# Interface variants of an antibody Fv against a GntR family regulator

The starting design is an antibody Fv modelled against a DNA-binding GntR family transcriptional regulator from Micromonosporaceae, possibly a single domain of that protein.

Starting design: VH: QVQLVQSGAEVKKPGASVKVSCKASGYTFTSKLINWMRQAPGQGLEWMGWINPKDGSITYADKFQGRVTFTLDTSISTAYMELSRLRSDDTAVYYCARGSIPGLSGIFGYWGQGTLVTVSS VL: DVVMTQSPLSLPVTLGQPASISCRSSQSLQLLPGLNPLHWYLQKPGQSPQLLIYLNSYRFSGVPDRFSGSGSGTDFTLKISRVEAEDVGVYYCMQSLQSPFTFGQGTKLEIK

Target: MSPYSSIYERIADEMAARIASGEFAPGAKLPTRAELCAEYEVSDFVADRVFLTLKLRGLTETVPGRGVYVKKV

This is the structural model for those sequences.
């Protein structure tokens, strides 16, 4: 991972590490878009890119109307 | 100006318990995990576990399961670590540490000053 | 448990010269391509540890750019491009991929 990655890639890396370390357990609901924006002080656009990145990395799944969840193992 | 201030040094006999406090300031106490580590004299660091002040959830390292208890008093922004049935090899400096931005477990950006616990027979 | 092994354990360095510290893990720390939950701390004499590098790639706030991390998988290196007097202390690597989180045994850096 390069320190020159975009802000959303860094946040996705940090979120991935939080999942791996056990802060967010398998099957747990991740912070909402609003919560992520507040926590990391970023725009909705950046937060949406973070969630997309986590999904594309195979770490999460989106349940429409419910939120984003850590994949079960 | 994040600060974690720990209680003072303790001398204990084998079989006793010790409770170390960690008072946080400079941030919203419930927003970050509190981790506990120890360092025996002249030795490296050992992770003991973490507590999430938001919901009270806890992970203990297996080695300490059954002997260590993490608690909180959120009204005074303070975390506690209690270690029971002390042995001489529990002699160490005990540290609390807060995750760095934001709430990252396992990444310890801010540490308390340490609390020496000496267990002597 | 993931065992973290550092080398060298003692590192005397001439002021102004580069230094490198190696950290090996008993199993791969790669969570994703380019993402390794491997962190570096410095414990200066008489002080608590302080974070230098996290996720092998990112400098923590206030850490000078002469510090950098490299490597992946099982082999990682902390580099100091020009050692200064305030860099004296014990350096620890630590993994947070899985519980229990584990530290290397430390590398003591001294000015010779």
């Amino acid at each position: 991972m390069s320190p020159y990655s975009s802000i959303y890639e860094r946040i996705a890396d940090e979120m991935a590490a939080r999942i791996a370390s056990g802060e967010f357990a398998p099957g747990a609901k991740l912070p909402t878009r609003a919560e992520l924006c507040a926590e990391y002080e970023v725009s909705d656009f950046v937060a949406d890119r973070v969630f997309l990145t986590l999904k594309l990395r195979g770490l999460t799944e989106t349940v429409p109307g419910r939120g984003v969840y850590v994949k079960k193992v | 100006q994040v600060q974690l201030v720990q209680s003072g040094a303790e001398v204990k006999k084998p079989g006793a318990s010790v409770k170390v406090s960690c008072k946080a300031s400079g941030y919203t106490f419930t927003s970050k995990l509190i981790n506990w580590m120890r360092q025996a004299p002249g030795q490296g660091l050992e992770w003991m576990g973490w507590i999430n002040p938001k919901d009270g959830s806890i992970t203990y390292a297996d080695k300490f399961q059954g002997r260590v208890t993490f608690t909180l008093d959120t009204s005074i922004s303070t975390a506690y670590m209690e270690l029971s049935r002390l042995r001489s090899d529990d002699t160490a400096v005990y540290y609390c540490a807060r995750g760095s931005i934001p709430g990252l477990s396992g990444i310890f950006g801010y540490w308390g000053q340490g609390t020496l616990v000496t267990v002597s027979s | 448990d993931v065992v973290m092994t550092q080398s060298p354990l003692s590192l005397p360095v001439t002021l102004g010269q580069p230094a490198s510290i190696s950290c090996r893990s008993s199993q791969s720390l790669q969570l994703l391509p380019g993402l390794n939950p491997l962190h570096w701390y410095l414990q200066k004499p008489g002080q608590s540890p302080q974070l230098l590098i996290y996720l092998n790639s990112y400098r923590f706030s206030g850490v000078p750019d002469r510090f950098s991390g490299s490597g992946s998988g099982t082999d990682f290196t902390l580099k100091i491009s020009r050692v200064e007097a305030e860099d004296v202390g014990v350096y620890y690597c630590m993994q947070s991929l899985q519980s229990p989180f584990t530290f290397g045994q430390g590398t003591k850096l001294e000015i010779k």

All structures are computed, and every binding outcome is a prediction drawn from them rather than a measurement. Numbering is sequential along each chain. Binder residues are marked VH or VL, and unmarked residues belong to the target.

VL lies along a target helix, with VL Leu31 against Ala16 and Ala20, VL Leu35 against Asp13, and VL Leu55 across Asp13 and Glu14. VL Tyr54 and VL Tyr58 hydrogen-bond to Glu14 and Asp13 respectively, while VL Leu32 reaches Arg57 and VL Phe101 rests on Ser21. CDR-H3 meets Glu14, Arg18, Ser21, Glu39 and Tyr40, and joins VH Leu33 at Glu23, in the loop after the helix.

## Lysine in place of VL Leu55

Lysine replaces the CDR-L2 leucine that lies across Asp13 and Glu14. With this mutation, the predicted association with the target deteriorates sharply, and the starting design remains the baseline. No reliable pose emerges. A positive charge might seem suited to two acidic residues, but leucine's compact nonpolar surface may matter more.

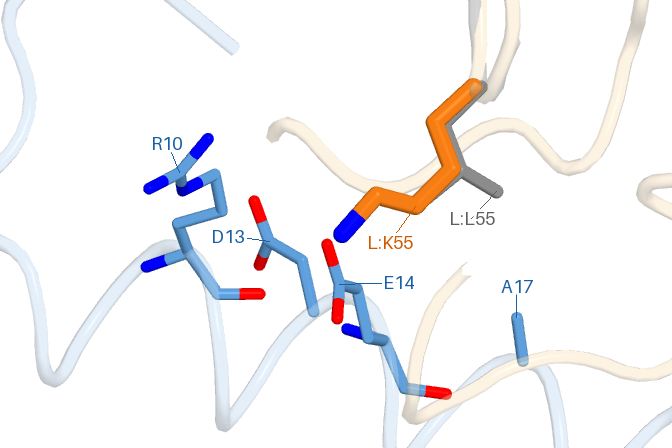
Lysine (orange) in place of VL Leu55 (gray), overlaid on the baseline pose near the target's Asp13 and Glu14 (blue). Each close-up shows one of several predicted models, with close polar atoms joined by dashes; the text goes by what most predictions agree on, which may be fewer bonds.

## Valine in place of VH Leu104 and phenylalanine in place of VL Tyr58

Valine shortens VH Leu104, which contacts Glu14 and Arg18. Phenylalanine removes the hydroxyl of VL Tyr58, which rests on Arg10 and hydrogen-bonds to Asp13. According to the prediction, this variant binds far worse than the baseline, and it is set aside. Its placement is uncertain. Losing the bond to Asp13 is a plausible cause, although the two mutations are not separated.

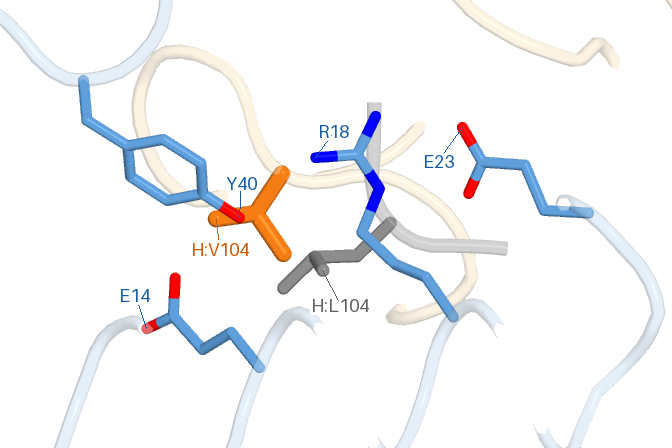
Valine in place of VH Leu104, overlaid on the baseline pose near Glu14 and Arg18.

## Glutamate in place of VH Pro102 and histidine in place of VL Leu97

VH Pro102, which lies against Glu39 and Tyr40 and bonds to Arg18 through its backbone, becomes glutamate. VL Leu97, which grazes Ala20 and Ser21, becomes histidine. The pair is predicted to be strongly affinity-reducing and is dropped. Without a dependable pose, repulsion between the new carboxylate and Glu39 remains conjecture.

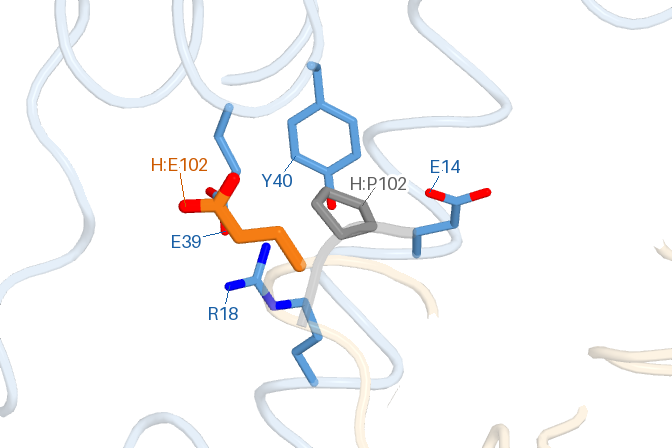
Glutamate in place of VH Pro102, overlaid on the baseline pose near Arg18, Glu39 and Tyr40.

## Arginine in place of VH Ser57 and valine in place of VL Leu32

Arginine replaces VH Ser57, a CDR-H2 residue without lasting target contact, and valine replaces VL Leu32, which leans on the target's Arg57. The predicted verdict is improved binding, and both mutations enter the baseline.

VH Arg57 hydrogen-bonds to the backbone of Glu23, while VL Val32 keeps the leucine's contact. VL Leu55 gains contact with Ala17, and VH Pro102 loses its bond to Arg18. Arginine's longer reach probably helps secure the target loop, but neither mutation can be credited alone.

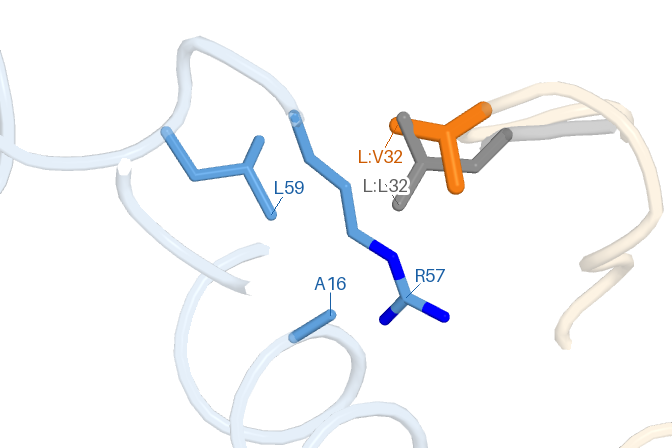
Valine in place of VL Leu32, with the target's Ala16, Arg57 and Leu59.

## Arginine in place of both VH Ser31 and VH Ser105

Two serines become arginine: VH Ser31, which has no persistent contact, and VH Ser105, which in this baseline sits against Glu14. Computed binding strength is far lower than for the baseline, so neither is kept. The complex has no well-defined arrangement. Crowding at VH position 105 is a reasonable suspicion, since even serine reaches the target there.

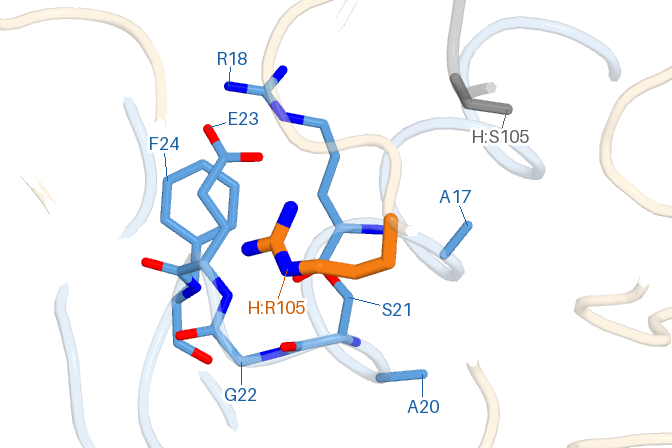
Arginine in place of VH Ser105, overlaid on the baseline pose near Arg18, Ser21 and Glu23.

## Alanine in place of VH Leu104

Alanine trims VH Leu104, whose backbone currently hydrogen-bonds to Glu14. The binder bearing this mutation is predicted to outperform the baseline and takes its place. The alanine only brushes Glu23, but neighbouring VH Ser105 now settles against that residue. The benefit may be indirect, with a smaller side chain letting CDR-H3 seat more comfortably.

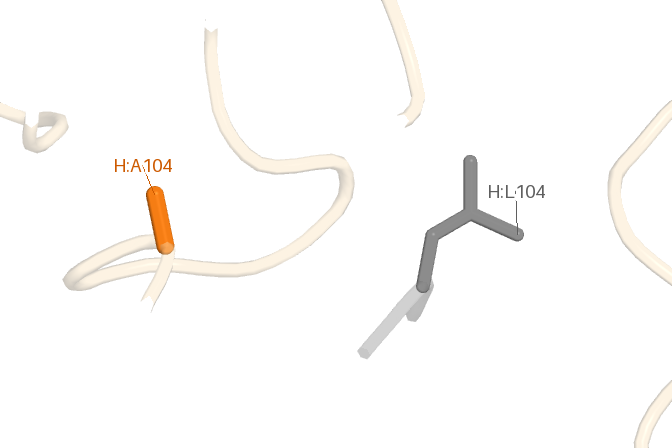
Alanine in place of VH Leu104, with the preceding binder overlaid on the variant's pose.

## Leucine in place of VH Ala104 and phenylalanine in place of VL Leu97

VH Ala104, lightly touching Glu23, reverts to leucine, and VL Leu97, lightly touching Ala20, becomes phenylalanine. With these mutations, the modelled association deteriorates greatly, and the baseline stands. The leucine skims Arg18 and the phenylalanine skims Ala20, so the added bulk makes little contact. This fits a preference for alanine at VH position 104, though the phenylalanine may also contribute.

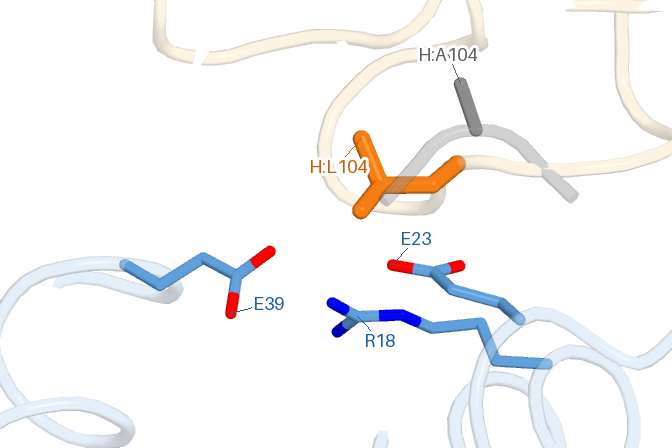
Leucine in place of VH Ala104, with Arg18, Glu23 and Glu39.

## Glycine in place of VH Pro102 and aspartate in place of VH Ala104

Glycine replaces VH Pro102, which contacts Glu39 and Tyr40 and in this baseline again bonds to Arg18. Aspartate replaces VH Ala104, at the edge of Glu23. The prediction has this variant binding far worse than the baseline, and it is discarded.

The pose shifts, leaving the glycine in faint contact with Tyr40 and the aspartate with Arg10. VH Ser105 loses both its bond to Ser21 and its contact with Glu23. A carboxylate may be unwelcome on this glutamate-rich surface, but its effect is not isolated.

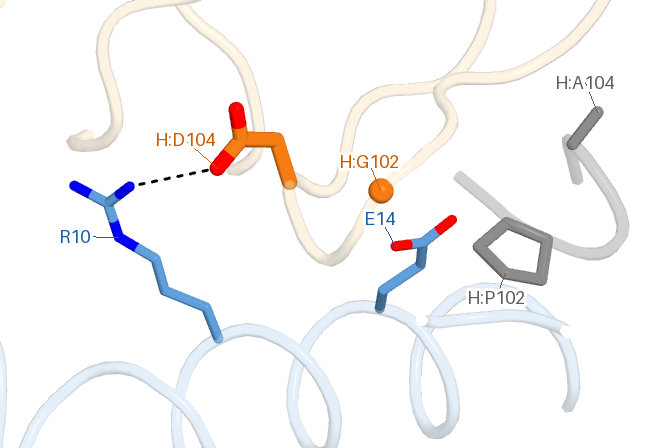
Glycine in place of VH Pro102 and aspartate in place of VH Ala104, with Arg10, Glu14 and the preceding binder overlaid.

## Isoleucine in place of both VH Ser105 and VL Leu97

VH Ser105 bonds to Ser21 through both backbone and side chain and rests on Glu23, whereas VL Leu97 just reaches Ala20. Changing both to isoleucine is predicted to reduce affinity greatly, and the baseline is retained. VH Ile105 contacts Ser21 and Glu23 without the hydrogen bonds, and VL Ile97 remains peripheral. The missing serine bonds are the likelier explanation.

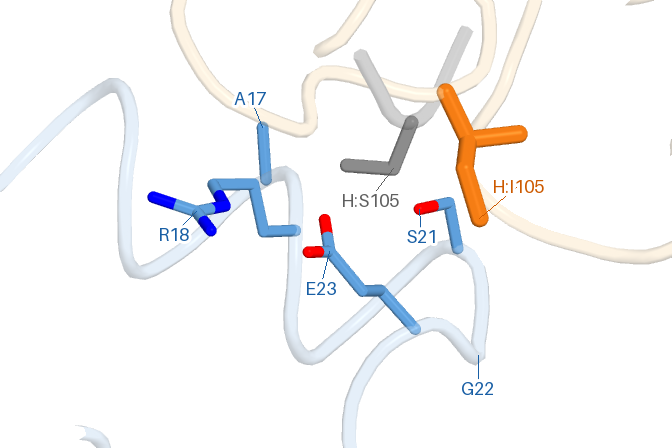
Isoleucine in place of VH Ser105, with Ser21, Gly22 and Glu23.

## Aspartate in place of both VL Gly34 and VL Ser96

Aspartates replace two marginal residues, VL Gly34 near Met1 and VL Ser96 near Ser21. The computed verdict is much worse binding, and neither goes forward. No trustworthy pose is available to explain this. Extra negative charge facing an acidic surface could be responsible, as could losing glycine's backbone freedom in CDR-L1.

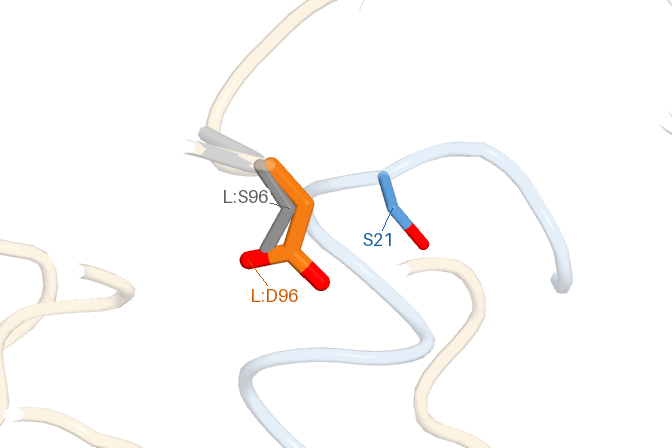
Aspartate in place of VL Ser96, overlaid on the baseline pose near Ser21.

## Glutamine in place of VL Leu55

Glutamine puts a neutral polar group where VL Leu55 covers Asp13 and Glu14. Predicted binding strength is much lower than for the baseline, so leucine stays. Glutamine contacts Asp13 and bonds to its backbone, but no longer covers Glu14. VL Tyr54 also loses its bond to Glu14, and VH Ser105 its contact with Glu23. Together with the lysine result, this suggests that nonpolar packing here is worth more than an added polar interaction.

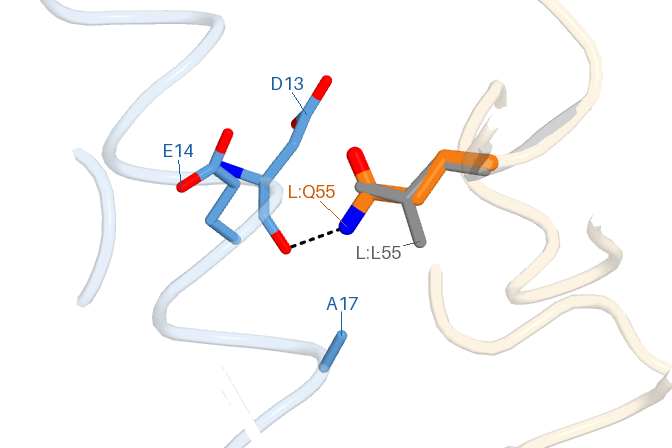
Glutamine in place of VL Leu55, with Asp13, Glu14 and Ala17.

## Lysine in place of VH Gly103 and asparagine in place of VL Tyr54

VH Gly103, which grazes Arg18 and Glu23, becomes lysine. VL Tyr54, a framework residue that lies against Glu14 and hydrogen-bonds to it, becomes asparagine. The binder bearing both is predicted to underperform the baseline and is not adopted.

The lysine forms a salt bridge with Glu41, but the asparagine makes no sustained contact. VH Ser105 loses its hold on Ser21 and Glu23, and VL Leu55 leaves Glu14. The new ion pair apparently cannot offset these central losses.

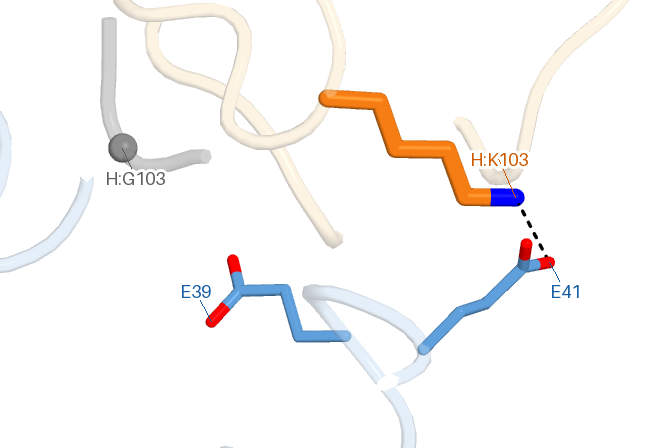
Lysine in place of VH Gly103, with Glu39, Glu41 and the preceding binder overlaid.

## Glycine in place of VH Pro102 and isoleucine in place of VL Pro37

Glycine replaces VH Pro102, which engages Arg18, Glu39 and Tyr40, and isoleucine replaces VL Pro37, a CDR-L1 residue with no consistent contact. With these mutations, the predicted association improves, and the variant becomes the baseline.

VL Ile37 now lies against Ala17, while VH Gly102 only brushes Glu14. Covering the alanine's methyl group plausibly adds hydrophobic contact, although the glycine may also help by relaxing CDR-H3. Its presence here suggests that glycine alone does not account for the earlier loss alongside aspartate.

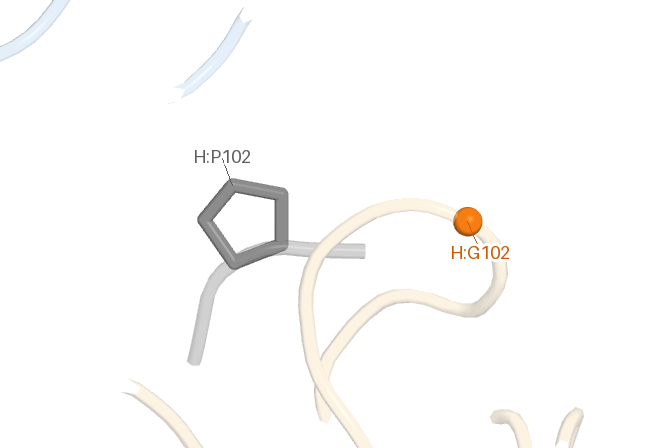
Glycine in place of VH Pro102, with the preceding binder overlaid on the variant's pose.

## Threonine in place of VH Ser100 and methionine in place of VH Ile107

VH Ser100, with no regular contact, becomes threonine, and VH Ile107, just touching Ala17, becomes methionine. According to the prediction, this variant binds about as well as the baseline, which stays unchanged. Both new residues skim Glu14, and the methionine also skims Ala17. Such glancing positions seem to tolerate conservative mutations.

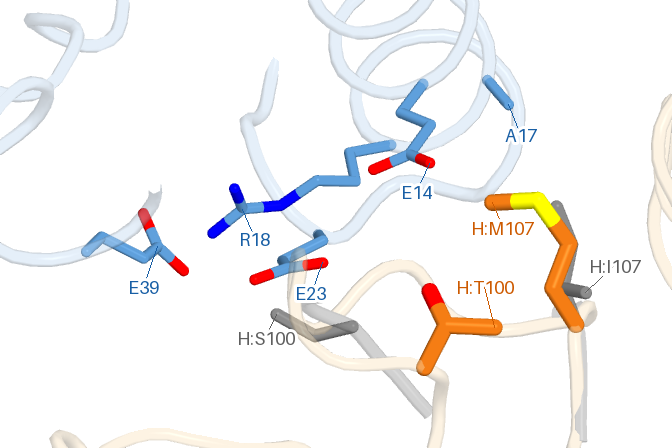
Threonine in place of VH Ser100 and methionine in place of VH Ile107, with Glu14, Ala17 and Arg18.

## Phenylalanine in place of VL Ile37

Phenylalanine brings an aromatic ring to the position where VL Ile37 meets Ala17. The mutation is predicted to be strongly affinity-reducing, and isoleucine is kept. The ring spreads over Ala16, Ala17 and Ala20, while VL Leu31 leaves Ala16 and Ala20 for Leu59, and VL Tyr58 picks up Met1. The larger residue appears to displace a neighbour that already suits this patch.

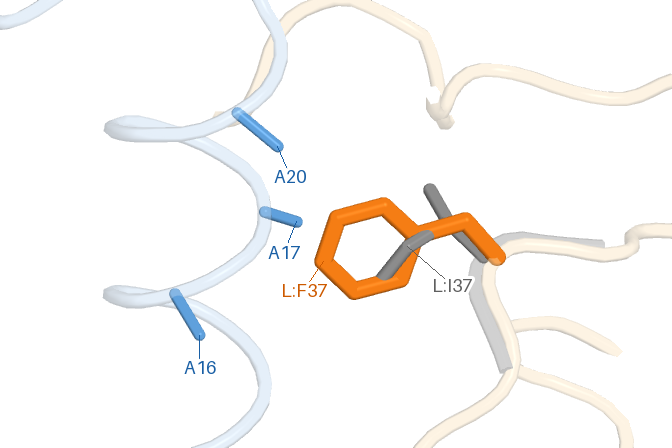
Phenylalanine in place of VL Ile37, with Ala16, Ala17 and Ala20.

## Tyrosine in place of VH Ser105

Tyrosine replaces VH Ser105, which hydrogen-bonds to Ser21. The predicted verdict is greatly worsened binding, so serine remains. The tyrosine rests on Ser21 and bonds to its backbone, but VH Leu33 loses Glu23, VH Trp50 loses Gly22, and VL Phe101 loses Ser21. Its bulk probably wedges these surfaces apart, consistent with the arginine and isoleucine variants at this position.

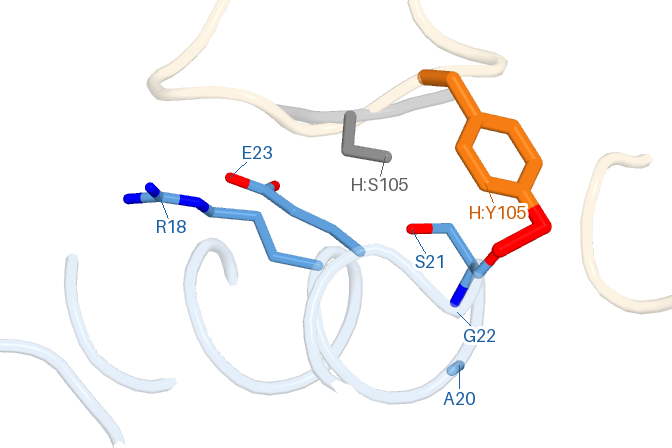
Tyrosine in place of VH Ser105, with Ser21, Gly22 and Glu23.

## The final design and the target's preferences

The highest-ranked design is: VH: QVQLVQSGAEVKKPGASVKVSCKASGYTFTSKLINWMRQAPGQGLEWMGWINPKDGRITYADKFQGRVTFTLDTSISTAYMELSRLRSDDTAVYYCARGSIGGASGIFGYWGQGTLVTVSS VL: DVVMTQSPLSLPVTLGQPASISCRSSQSLQLVPGLNILHWYLQKPGQSPQLLIYLNSYRFSGVPDRFSGSGSGTDFTLKISRVEAEDVGVYYCMQSLQSPFTFGQGTKLEIK

It carries arginine in place of VH Ser57, glycine in place of VH Pro102, alanine in place of VH Leu104, valine in place of VL Leu32 and isoleucine in place of VL Pro37. It is predicted to bind far better than the starting design, through a confidently modelled interface.

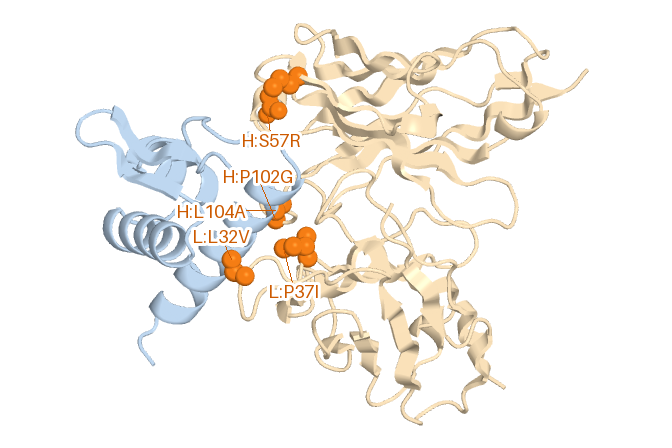
The final complex, with the target pale blue, the binder pale orange and side chains that differ from the start as orange spheres.

Along the helix, the predictions favor medium-sized aliphatic side chains. VL Leu31 and VL Ile37 cover Ala16, Ala17 and Ala20, with VL Val32 nearby on Arg57 and Leu59. Even the acidic Asp13 and Glu14 take nonpolar cover, from VL Leu35 and VL Leu55, while VL Tyr54 and VL Tyr58 supply the hydrogen bonds.

Where the helix turns into the loop, they favor small CDR-H3 residues, with VH Ala104 against Arg18 and VH Ser105 bonded to Ser21. These seem to leave room for VL Phe101, VH Trp50 and VH Leu33 to enclose Ser21, Gly22 and Glu23, while the long VH Arg57 bonds to the loop backbone.

The clearest things to avoid are lysine or glutamine at VL position 55 and aromatic bulk at VL position 37 or VH position 105. Less directly, the paired mutations argue against adding acidic residues or removing the tyrosine hydrogen bonds. The predictions favor a new contact chiefly when it leaves these central interactions in place.